Interviewer: The target is an ArnR1-like winged helix-turn-helix domain-containing protein from Euryarchaeota.

Target sequence: MLNEIEIAVLISICHKTKMSKKVHIPKQYFLNRFKGRKRVYAEKALLSLIKKGYVIKHPTRGEMTYQLTDFGRKECMKFAGS

Starting antibody Fv, each chain numbered sequentially: VH: QVQLQESGPGLVKPSETLSLTCTVSGGSISTRNLYWGWIRQPPGKGLEWIGSINYRGITYYNPSLKSRVTISVDTSKNQFSLKMNSMTAADTAVYYCARLYEIRNLRNPRRTTHIIGYWGQGTLVTVSS VL: QSALTQPPSVSGAPGQRVAISCTGSSAKPGDGHSIHWYQQLPRTAPKLLIYGNFFPFSGVPDRFSGSQSGTSASLVITGLQPEDEADYFCQSFEDSQNAVVFGTGTKVTVL

Co-folded model of the target and the binder:
Amino acid sequence: MLNEIEIAVLISICHKTKMSKKVHIPKQYFLNRFKGRKRVYAEKALLSLIKKGYVIKHPTRGEMTYQLTDFGRKECMKFAGS
Amino acid sequence: QVQLQESGPGLVKPSETLSLTCTVSGGSISTRNLYWGWIRQPPGKGLEWIGSINYRGITYYNPSLKSRVTISVDTSKNQFSLKMNSMTAADTAVYYCARLYEIRNLRNPRRTTHIIGYWGQGTLVTVSS
Amino acid sequence: QSALTQPPSVSGAPGQRVAISCTGSSAKPGDGHSIHWYQQLPRTAPKLLIYGNFFPFSGVPDRFSGSQSGTSASLVITGLQPEDEADYFCQSFEDSQNAVVFGTGTKVTVL
């Protein structure tokens, strides 16, 4: 079961990737909306989402990027729905 | 896309039983961490939660209504239902079905919360003779 | 008090900031309960705006935000628009009773 910041981070990733499992984006694209203490919690939530299998890392030459798994995309659809 | 549609009579006589059904389409009612709820709103007034049920039949009720409310789920039809006995004029309201997402509280992991991510369009039920 | 209380109404001119408070005696912000916010446009079903005190739901304009301080949670609308004229409800969950609790509702009027 996800907590509130985990679902908020996951939804931010889903929004920025337009629900695509093929798109991979840098952390700042989906975490910049979380300021101050919320950013600290959001960073921890990202690690938890990776551990739980909702998000995977995708290394590039310049920076780490992140993308949805099937499990991550389905969770976004479950929370955000139609 | 998931859609919720209320169905049932718009007019109920005093003392009789209201029976409403919510049909879920575009998604499965048999989904973990989801609850399916009924919420009502008298004309010009606030929102009142009636009760919620999950796909395994675990059901919770508003304590003030519990004595006359039954909520049930039919996973084979992808539907859930509300029955409310002993209707009075005070029960005239728009009745909404809803999909609730259960998640863990960030600050207290022993707590949960329910978030209403999706609402049906609502159906007016009038109690009149 | 046994429910979440909101001001009955607030108003502002277009472009102004309005805030709606949510306080109560149970299932309240001060006890660590999360507050969610819903917008109900005239003659429509409510829709989710903010969850977990702070987090905007998908498609919610940036002018909507949530805050929490002490025993109070607030919905803040900056840059108020005519289409923001609606009823707004806060909601918590009393997990010891597994009960959804709604606030009393606030009518926002755009002058």
């Amino acid at each position: 079961m996800l907590n509130e910041i985990e679902i908020a981070v996951l939804i931010s990733i889903c929004h920025k990737t337009k629900m695509s499992k093929k798109v991979h984006i840098p952390k700042q694209y989906f975490l910049n909306r979380f300021k101050g203490r919320k950013r600290v919690y959001a960073e921890k939530a990202l690690l938890s989402l990776i551990k739980k299998g909702y998000v995977i890392k995708h290394p590039t030459r310049g920076e780490m990027t992140y993308q949805l798994t099937d499990f991550g995309r389905k969770e976004c659809m479950k929370f955000a729905g139609s | 896309q998931v859609q919720l549609q209320e169905s049932g009579p718009g007019l109920v006589k005093p003392s009789e039983t209201l029976s409403l059904t919510c049909t879920v389409s575009g998604g499965s009612i048999s989904t973990r961490n989801l609850y399916w709820g009924w919420i009502r709103q008298p004309p010009g007034k606030g929102l009142e939660w009636i009760g919620s049920i999950n796909y395994r039949g675990i059901t919770y009720y508003n304590p003030s209504l519990k004595s006359r409310v039954t909520i049930s789920v039919d996973t084979s039809k992808n539907q859930f239902s509300l029955k409310m006995n002993s209707m009075t004029a005070a029960d005239t309201a728009v009745y909404y079905c809803a999909r609730l997402y259960e998640i863990r509280n960030l600050r207290n992991p022993r707590r949960t919360t329910h978030i209403i991510g999706y609402w049906g369009q609502g159906t007016l039920v009038t109690v009149s003779s | 008090q046994s429910a979440l209380t909101q001001p009955p109404s607030v108003s502002g001119a277009p472009g102004q900031r309005v805030a709606i408070s949510c306080t109560g005696s149970s299932a309240k912000p001060g006890d660590g309960h999360s507050i969610h916010w819903y917008q109900q446009l005239p003659r429509t079903a409510p829709k989710l705006l903010i969850y977990g005190n702070f987090f905007p739901f998908s498609g919610v304009p940036d002018r909507f935000s949530g805050s929490q301080s002490g025993t109070s949670a607030s919905l803040v609308i900056t840059g108020l628009q005519p289409e923001d004229e609606a009823d707004y409800f806060c909601q918590s969950f009393e997990d010891s009773q597994n009960a959804v609790v709604f606030g009393t509702g606030t009518k926002v009027t755009v002058l």

All structures and binding effects here are computed predictions, not experimental findings.

With this Fv as the reference, what does VH p.Arg104Ser + p.Leu106Ile with VL p.Phe54Ile do?

Designer: Predicted affinity decreases. In CDR-H3, VH Ser104 keeps the backbone hydrogen bonds to target Leu2 and Glu4 but leaves Asn3, and VH Ile106 loses its backbone bond to Glu4. In CDR-L2, VL Ile54 still meets target Lys38. The lost bond may matter, though no mutation is isolated.

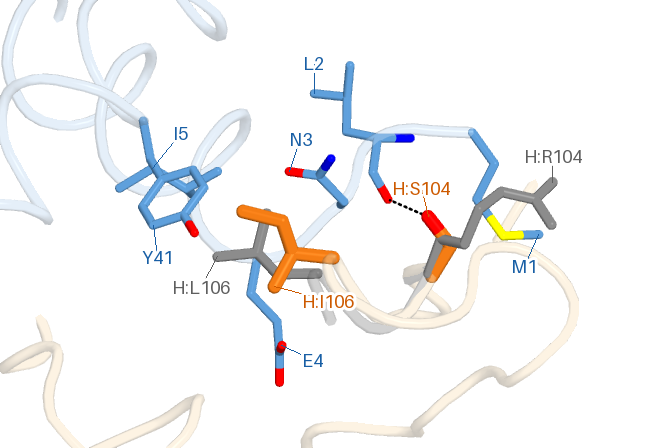
VH p.Arg104Ser + p.Leu106Ile near target Met1 to Ile5 and Tyr41, with old side chains gray, new ones orange and target residues blue. Dashes in these pictures mark polar contacts in a single prediction; a bond that most other predictions lack is treated as absent in the text.

Interviewer: What about VH p.Arg104Gln + p.Ile115Tyr with VL p.Phe57Asp?

Designer: It ranks far lower. VH Gln104 preserves arginine's contacts, but VH Tyr115 only grazes target Phe79, and VL Asp57 abandons Phe79 and Ala80. Uncovering this hydrophobic patch is a plausible cost.

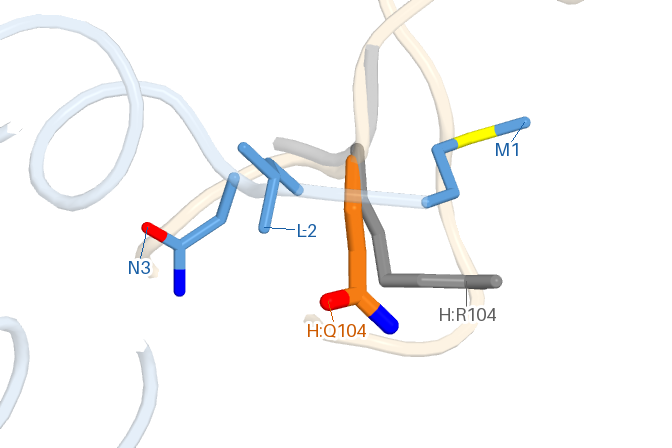
VH p.Arg104Gln beside target Met1, Leu2 and Asn3.

Interviewer: And VH p.Thr31Glu, in CDR-H1?

Designer: It is expected to hurt. Threonine rests against target Lys78, whereas glutamate hardly reaches it and forms no salt bridge despite the opposite charge.

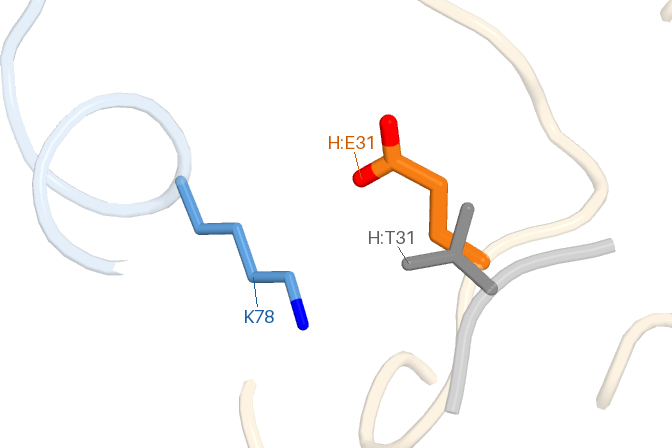
VH p.Thr31Glu beside target Lys78.

Interviewer: How does VL p.Ser34Lys, in CDR-L1, fare?

Designer: Predicted affinity is lower. Serine's hydrogen bond to target Glu4 becomes a salt bridge, but VH Arg104 loses its backbone bond to that residue. The longer side chain may disturb the neighboring loop.

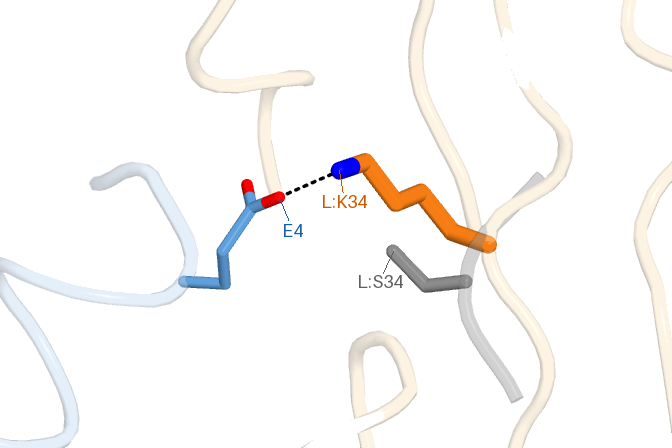
VL p.Ser34Lys beside target Glu4.

Interviewer: What happens with VH p.Arg104Leu?

Designer: This is predicted to impair binding. Leucine keeps the backbone bonds and still lies against target Met1 and Asn3, adding Leu2. Those contacts don't explain the decline, though losing the positive charge might contribute.

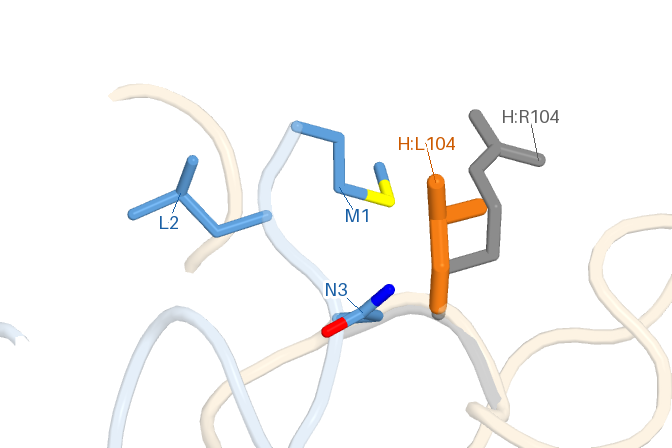
VH p.Arg104Leu beside target Met1, Leu2 and Asn3.

Interviewer: And VH p.Glu102Trp with VL p.Tyr51Phe + p.Gly52Asn?

Designer: Predicted affinity is much lower, and no reliable bound structure emerges. In the reference, VH Glu102 touches target Met1, framework VL Tyr51 covers Ala8 and Phe79, and VL Gly52 skims Glu4. Added bulk could crowd the interface, but the cause is unresolved.

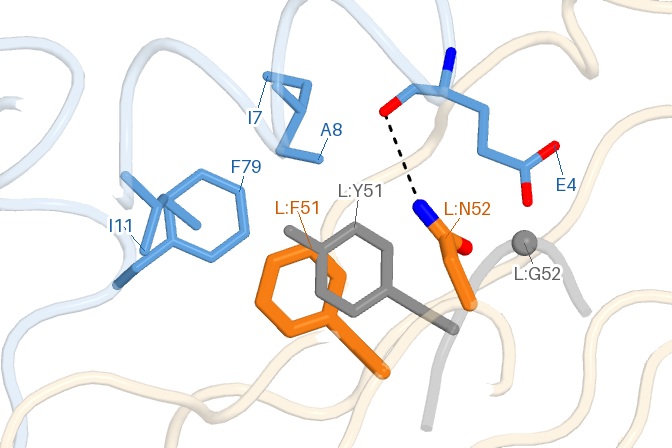
VL p.Tyr51Phe + p.Gly52Asn with target Glu4, Ile7, Ala8, Ile11 and Phe79.

Interviewer: What of VH p.Thr31Asp + p.Leu34Glu with VL p.Phe54Glu?

Designer: Predicted affinity is about the same. Simple packing gives way to salt bridges, from VH Asp31 to target Lys78 and from VL Glu54 to target Lys38. However, Asp31 nears the like-charged target Glu75, VH Glu34 retreats from Lys78, and VH Tyr101 loses its bond to Glu75. Gains and losses may cancel.

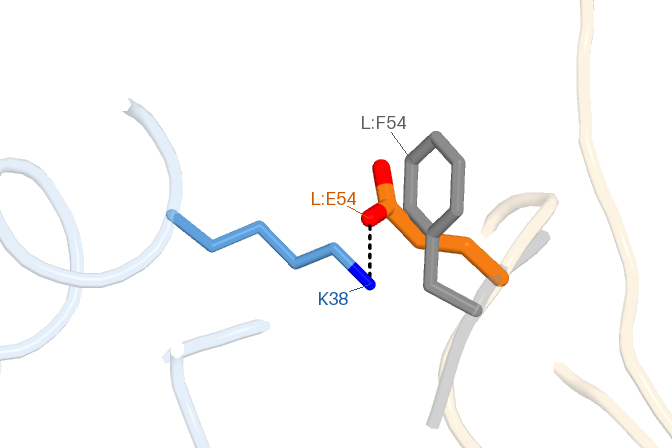
VL p.Phe54Glu beside target Lys38.

Interviewer: What does VL p.Phe57Arg do?

Designer: It ranks about level, so the reference stays. Packing on target Phe79 and Ala80 is exchanged for a hydrogen bond to the Ala80 backbone, apparently an even trade.

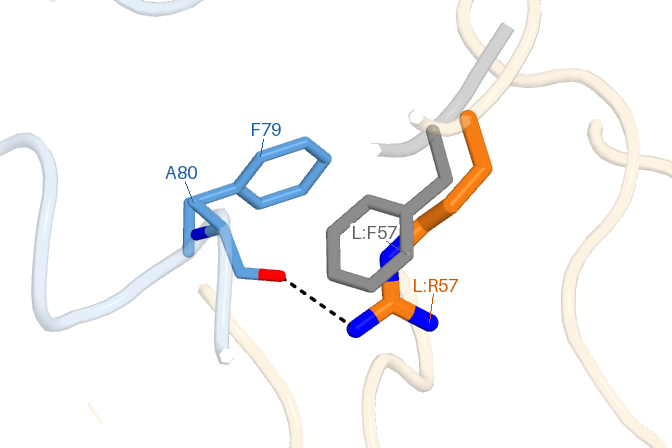
VL p.Phe57Arg beside target Phe79 and Ala80.

Interviewer: How about VH p.Arg99Lys with VL p.Gly52Lys + p.Phe55Leu?

Designer: It is expected to hurt greatly, and the binder's placement becomes uncertain. In the reference, VH Arg99 bonds to the target Lys78 backbone, and VL Phe55 covers target Glu4, Ile5, Ala8 and Phe34. Both designs replacing VL Gly52 lack a dependable pose, hinting at little room there, but both carry other mutations.

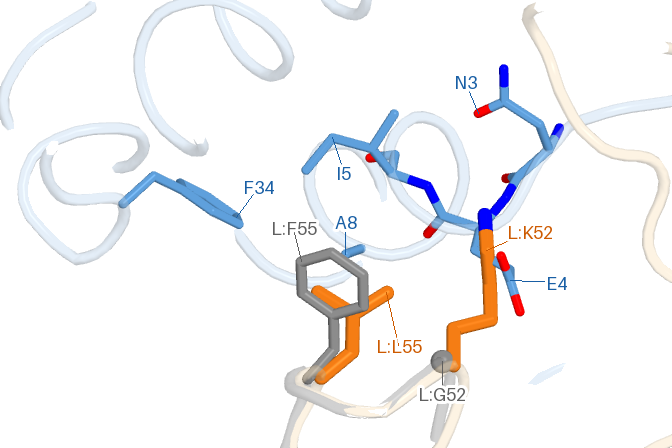
VL p.Phe55Leu + p.Gly52Lys laid onto the reference pose, with target Asn3, Glu4, Ile5, Ala8 and Phe34.

Interviewer: And VL p.Phe55Lys alone?

Designer: Predicted affinity decreases sharply. Lysine retains only target Ala8, giving up Glu4, Ile5 and Phe34. A flexible, charged chain seems a poor substitute for a flat ring on this largely hydrophobic surface.

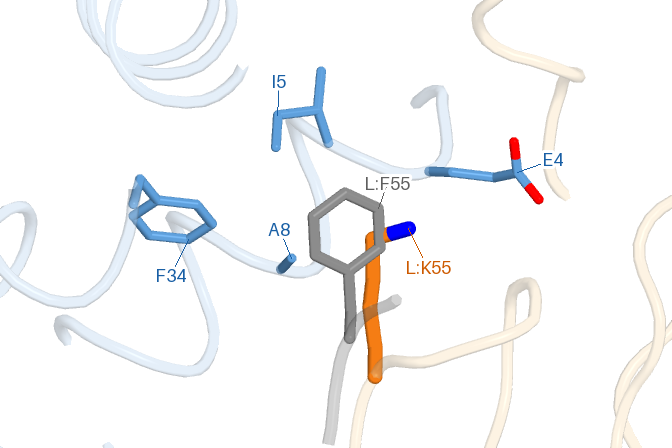
VL p.Phe55Lys with target Glu4, Ile5, Ala8 and Phe34.

Interviewer: What about VH p.Leu34Phe, in CDR-H1?

Designer: The design ranks lower. The ring meets target Lys78 as leucine does, but VH Thr31 loses that contact and VL Tyr51 leaves target Phe79. The extra bulk may shift the fit.

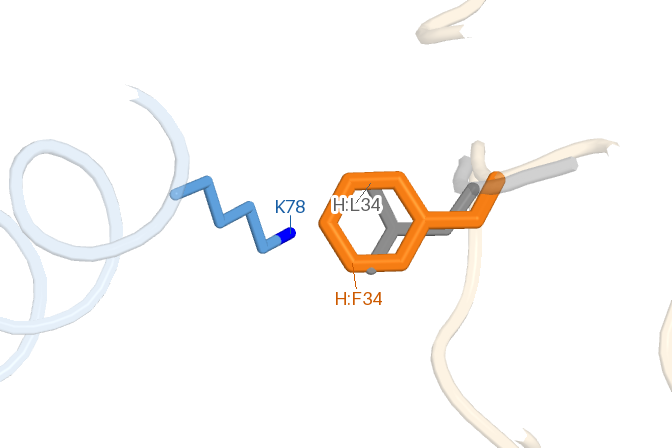
VH p.Leu34Phe beside target Lys78.

Interviewer: How does VH p.Arg104Lys with VL p.Phe54Ser + p.Phe57His fare?

Designer: Predicted affinity increases, and this becomes the reference. VH Lys104 keeps arginine's charge and contacts. VL Ser54 replaces packing on target Lys38 with hydrogen bonds, while VL His57 stays on target Phe79 and bonds to the Gly81 backbone. VH Gly117 and Tyr118 also gain bonds to the target backbone. These polar contacts may help, but no single mutation can be credited.

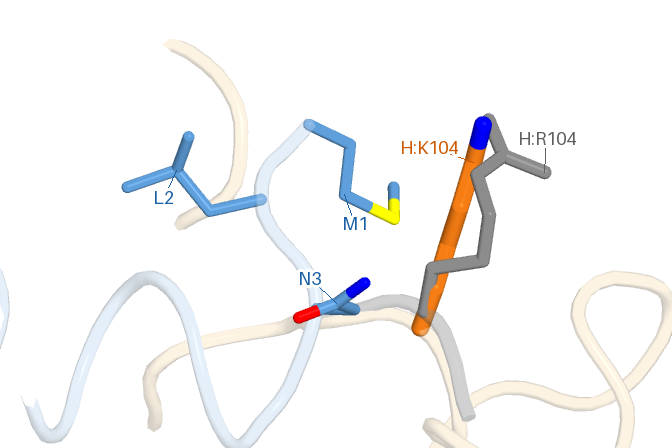
VH p.Arg104Lys beside target Met1, Leu2 and Asn3.

Interviewer: On that background, what does VH p.Asn105Pro do?

Designer: It is predicted to improve binding and is carried into the reference. Both residues merely brush target Glu4. VH Leu106 gains target Tyr41, while VL His57 loses Phe79, among other losses. The contacts offer no clear explanation; proline may stiffen CDR-H3 in a suitable shape.

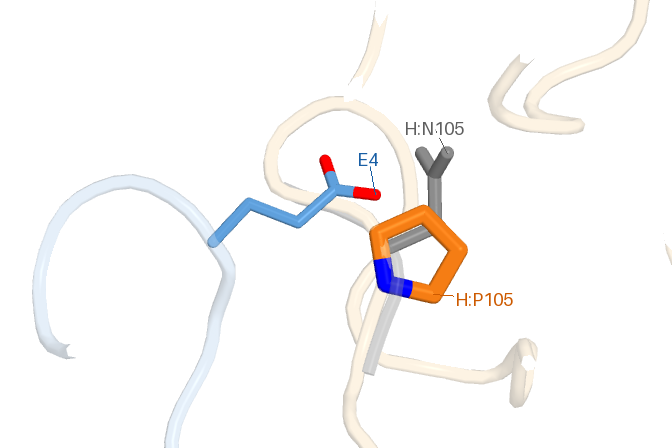
VH p.Asn105Pro beside target Glu4.

Interviewer: And VH p.Ile103Ala + p.Arg107Leu + p.Arg110Gly?

Designer: Predicted affinity is essentially unchanged, and the reference stands. VH Ala103 gives up most of isoleucine's packing on target Leu2, Asn3, Glu4 and Ile7. Neither arginine has a lasting target contact, and VH Leu107 only skims target Tyr41. Either that packing is dispensable or the other mutations compensate.

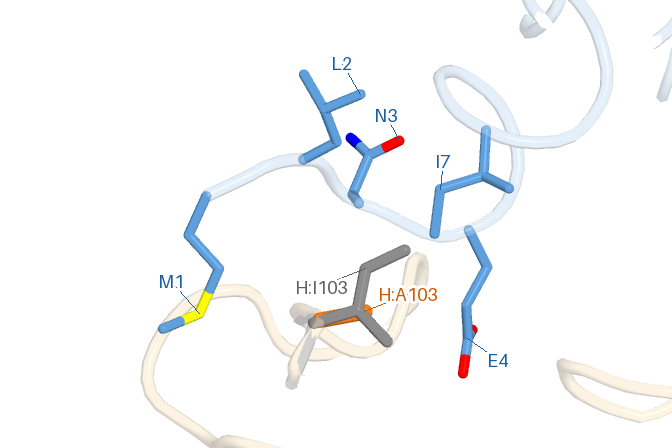
VH p.Ile103Ala with target Met1 to Glu4 and Ile7.

Interviewer: What about VH p.Ile103Leu + p.Leu106Arg with VL p.Phe55Trp?

Designer: It ranks much lower. VH Arg106 keeps leucine's contacts, but VH Leu103 leaves target Leu2 and Asn3, VL Trp55 leaves Glu4, and VL Ser54 loses its bonds to Lys38. The larger ring may displace its neighbor, though the other mutations could contribute.

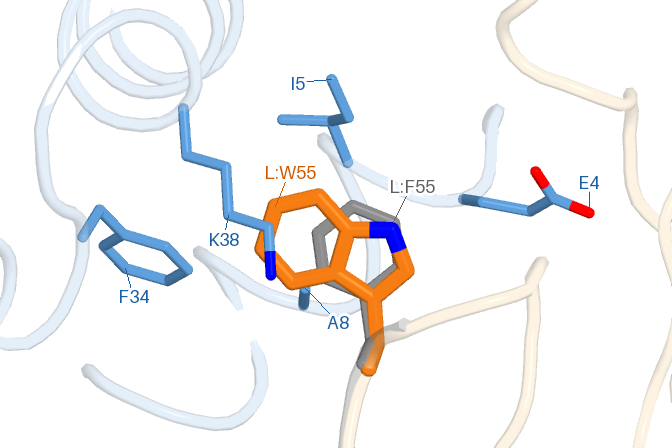
VL p.Phe55Trp with target Glu4, Ile5, Ala8, Phe34 and Lys38.

Interviewer: And VH p.Thr31Asp + p.Leu106Tyr with VL p.Phe55Arg?

Designer: Predicted affinity is far lower. The VH substitutions preserve their contacts, but VL Arg55 loses target Ala8, Phe34 and Lys38, and the VL Ser54 bonds disappear. This echoes lysine at VL 55, although arginine's effect isn't isolated.

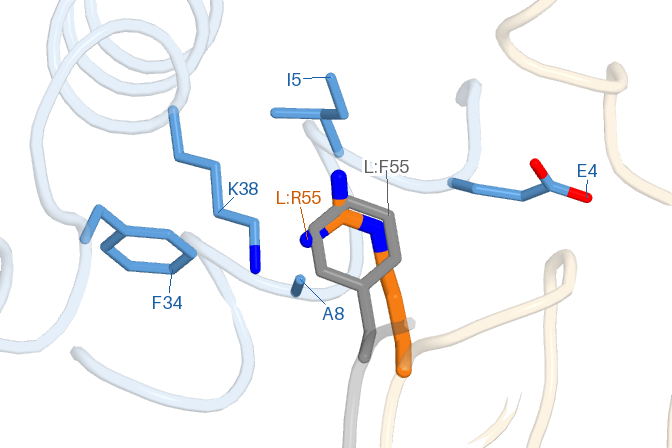
VL p.Phe55Arg with target Glu4, Ile5, Ala8, Phe34 and Lys38.

Interviewer: What does VH p.Asn33Ser do?

Designer: It ranks about the same and isn't kept. This CDR-H1 asparagine only grazes target Met1 and Lys78, and serine grazes just Lys78, so little seems at stake.

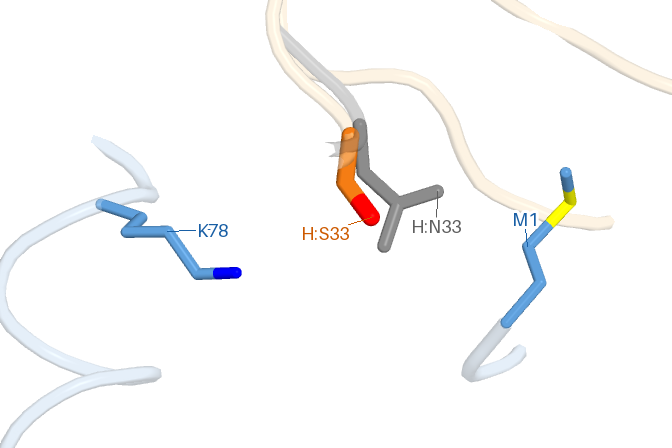
VH p.Asn33Ser near target Met1 and Lys78.

Interviewer: Which design is best overall?

Designer: The one carrying VH p.Arg104Lys + p.Asn105Pro with VL p.Phe54Ser + p.Phe57His. It ranks far higher than the start, with a confidently predicted interface.

Its sequence: VH: QVQLQESGPGLVKPSETLSLTCTVSGGSISTRNLYWGWIRQPPGKGLEWIGSINYRGITYYNPSLKSRVTISVDTSKNQFSLKMNSMTAADTAVYYCARLYEIKPLRNPRRTTHIIGYWGQGTLVTVSS VL: QSALTQPPSVSGAPGQRVAISCTGSSAKPGDGHSIHWYQQLPRTAPKLLIYGNSFPHSGVPDRFSGSQSGTSASLVITGLQPEDEADYFCQSFEDSQNAVVFGTGTKVTVL

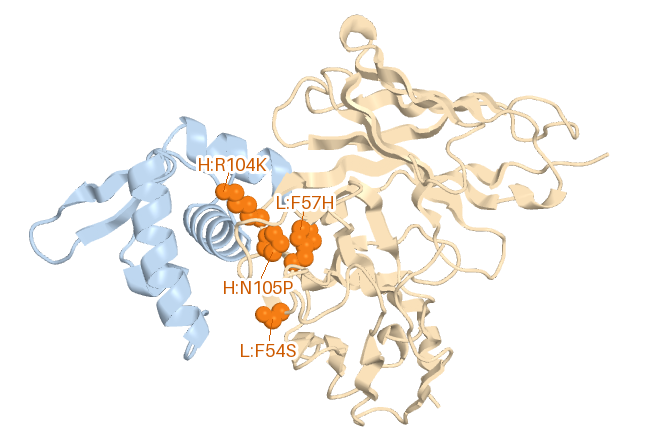
The whole final complex, with the target pale blue, the binder pale orange and side chains differing from the start as orange spheres.

Interviewer: So what does this target want from a binder?

Designer: The predictions favor phenylalanine at VL 55, over target Ile5, Ala8 and Phe34, with small, polar VL Ser54 bonding to Lys38. At the target's N-terminus, they favor backbone bonds from VH 104 and 106, a positive side chain at VH 104, proline at VH 105, and compact VL Ser34 beside Glu4.

At the other end, they favor hydrophobic cover of target Phe79 by VH Tyr101, VH Ile115, VL Leu48 and VL Tyr51. Hydrogen bonds surround it, from VH Tyr101 to Glu75 and from VH Arg99 and Tyr118 to the target backbone. VL 57 accommodates histidine or arginine.

They disfavor positive charge at VL 55, the bulkier residues tried at VH 34 and VL 34, glutamate at VH 31 and, less certainly, replacing VL Gly52. No design that adds a salt bridge ranks higher, so preserving the fit appears to matter more than pairing charges.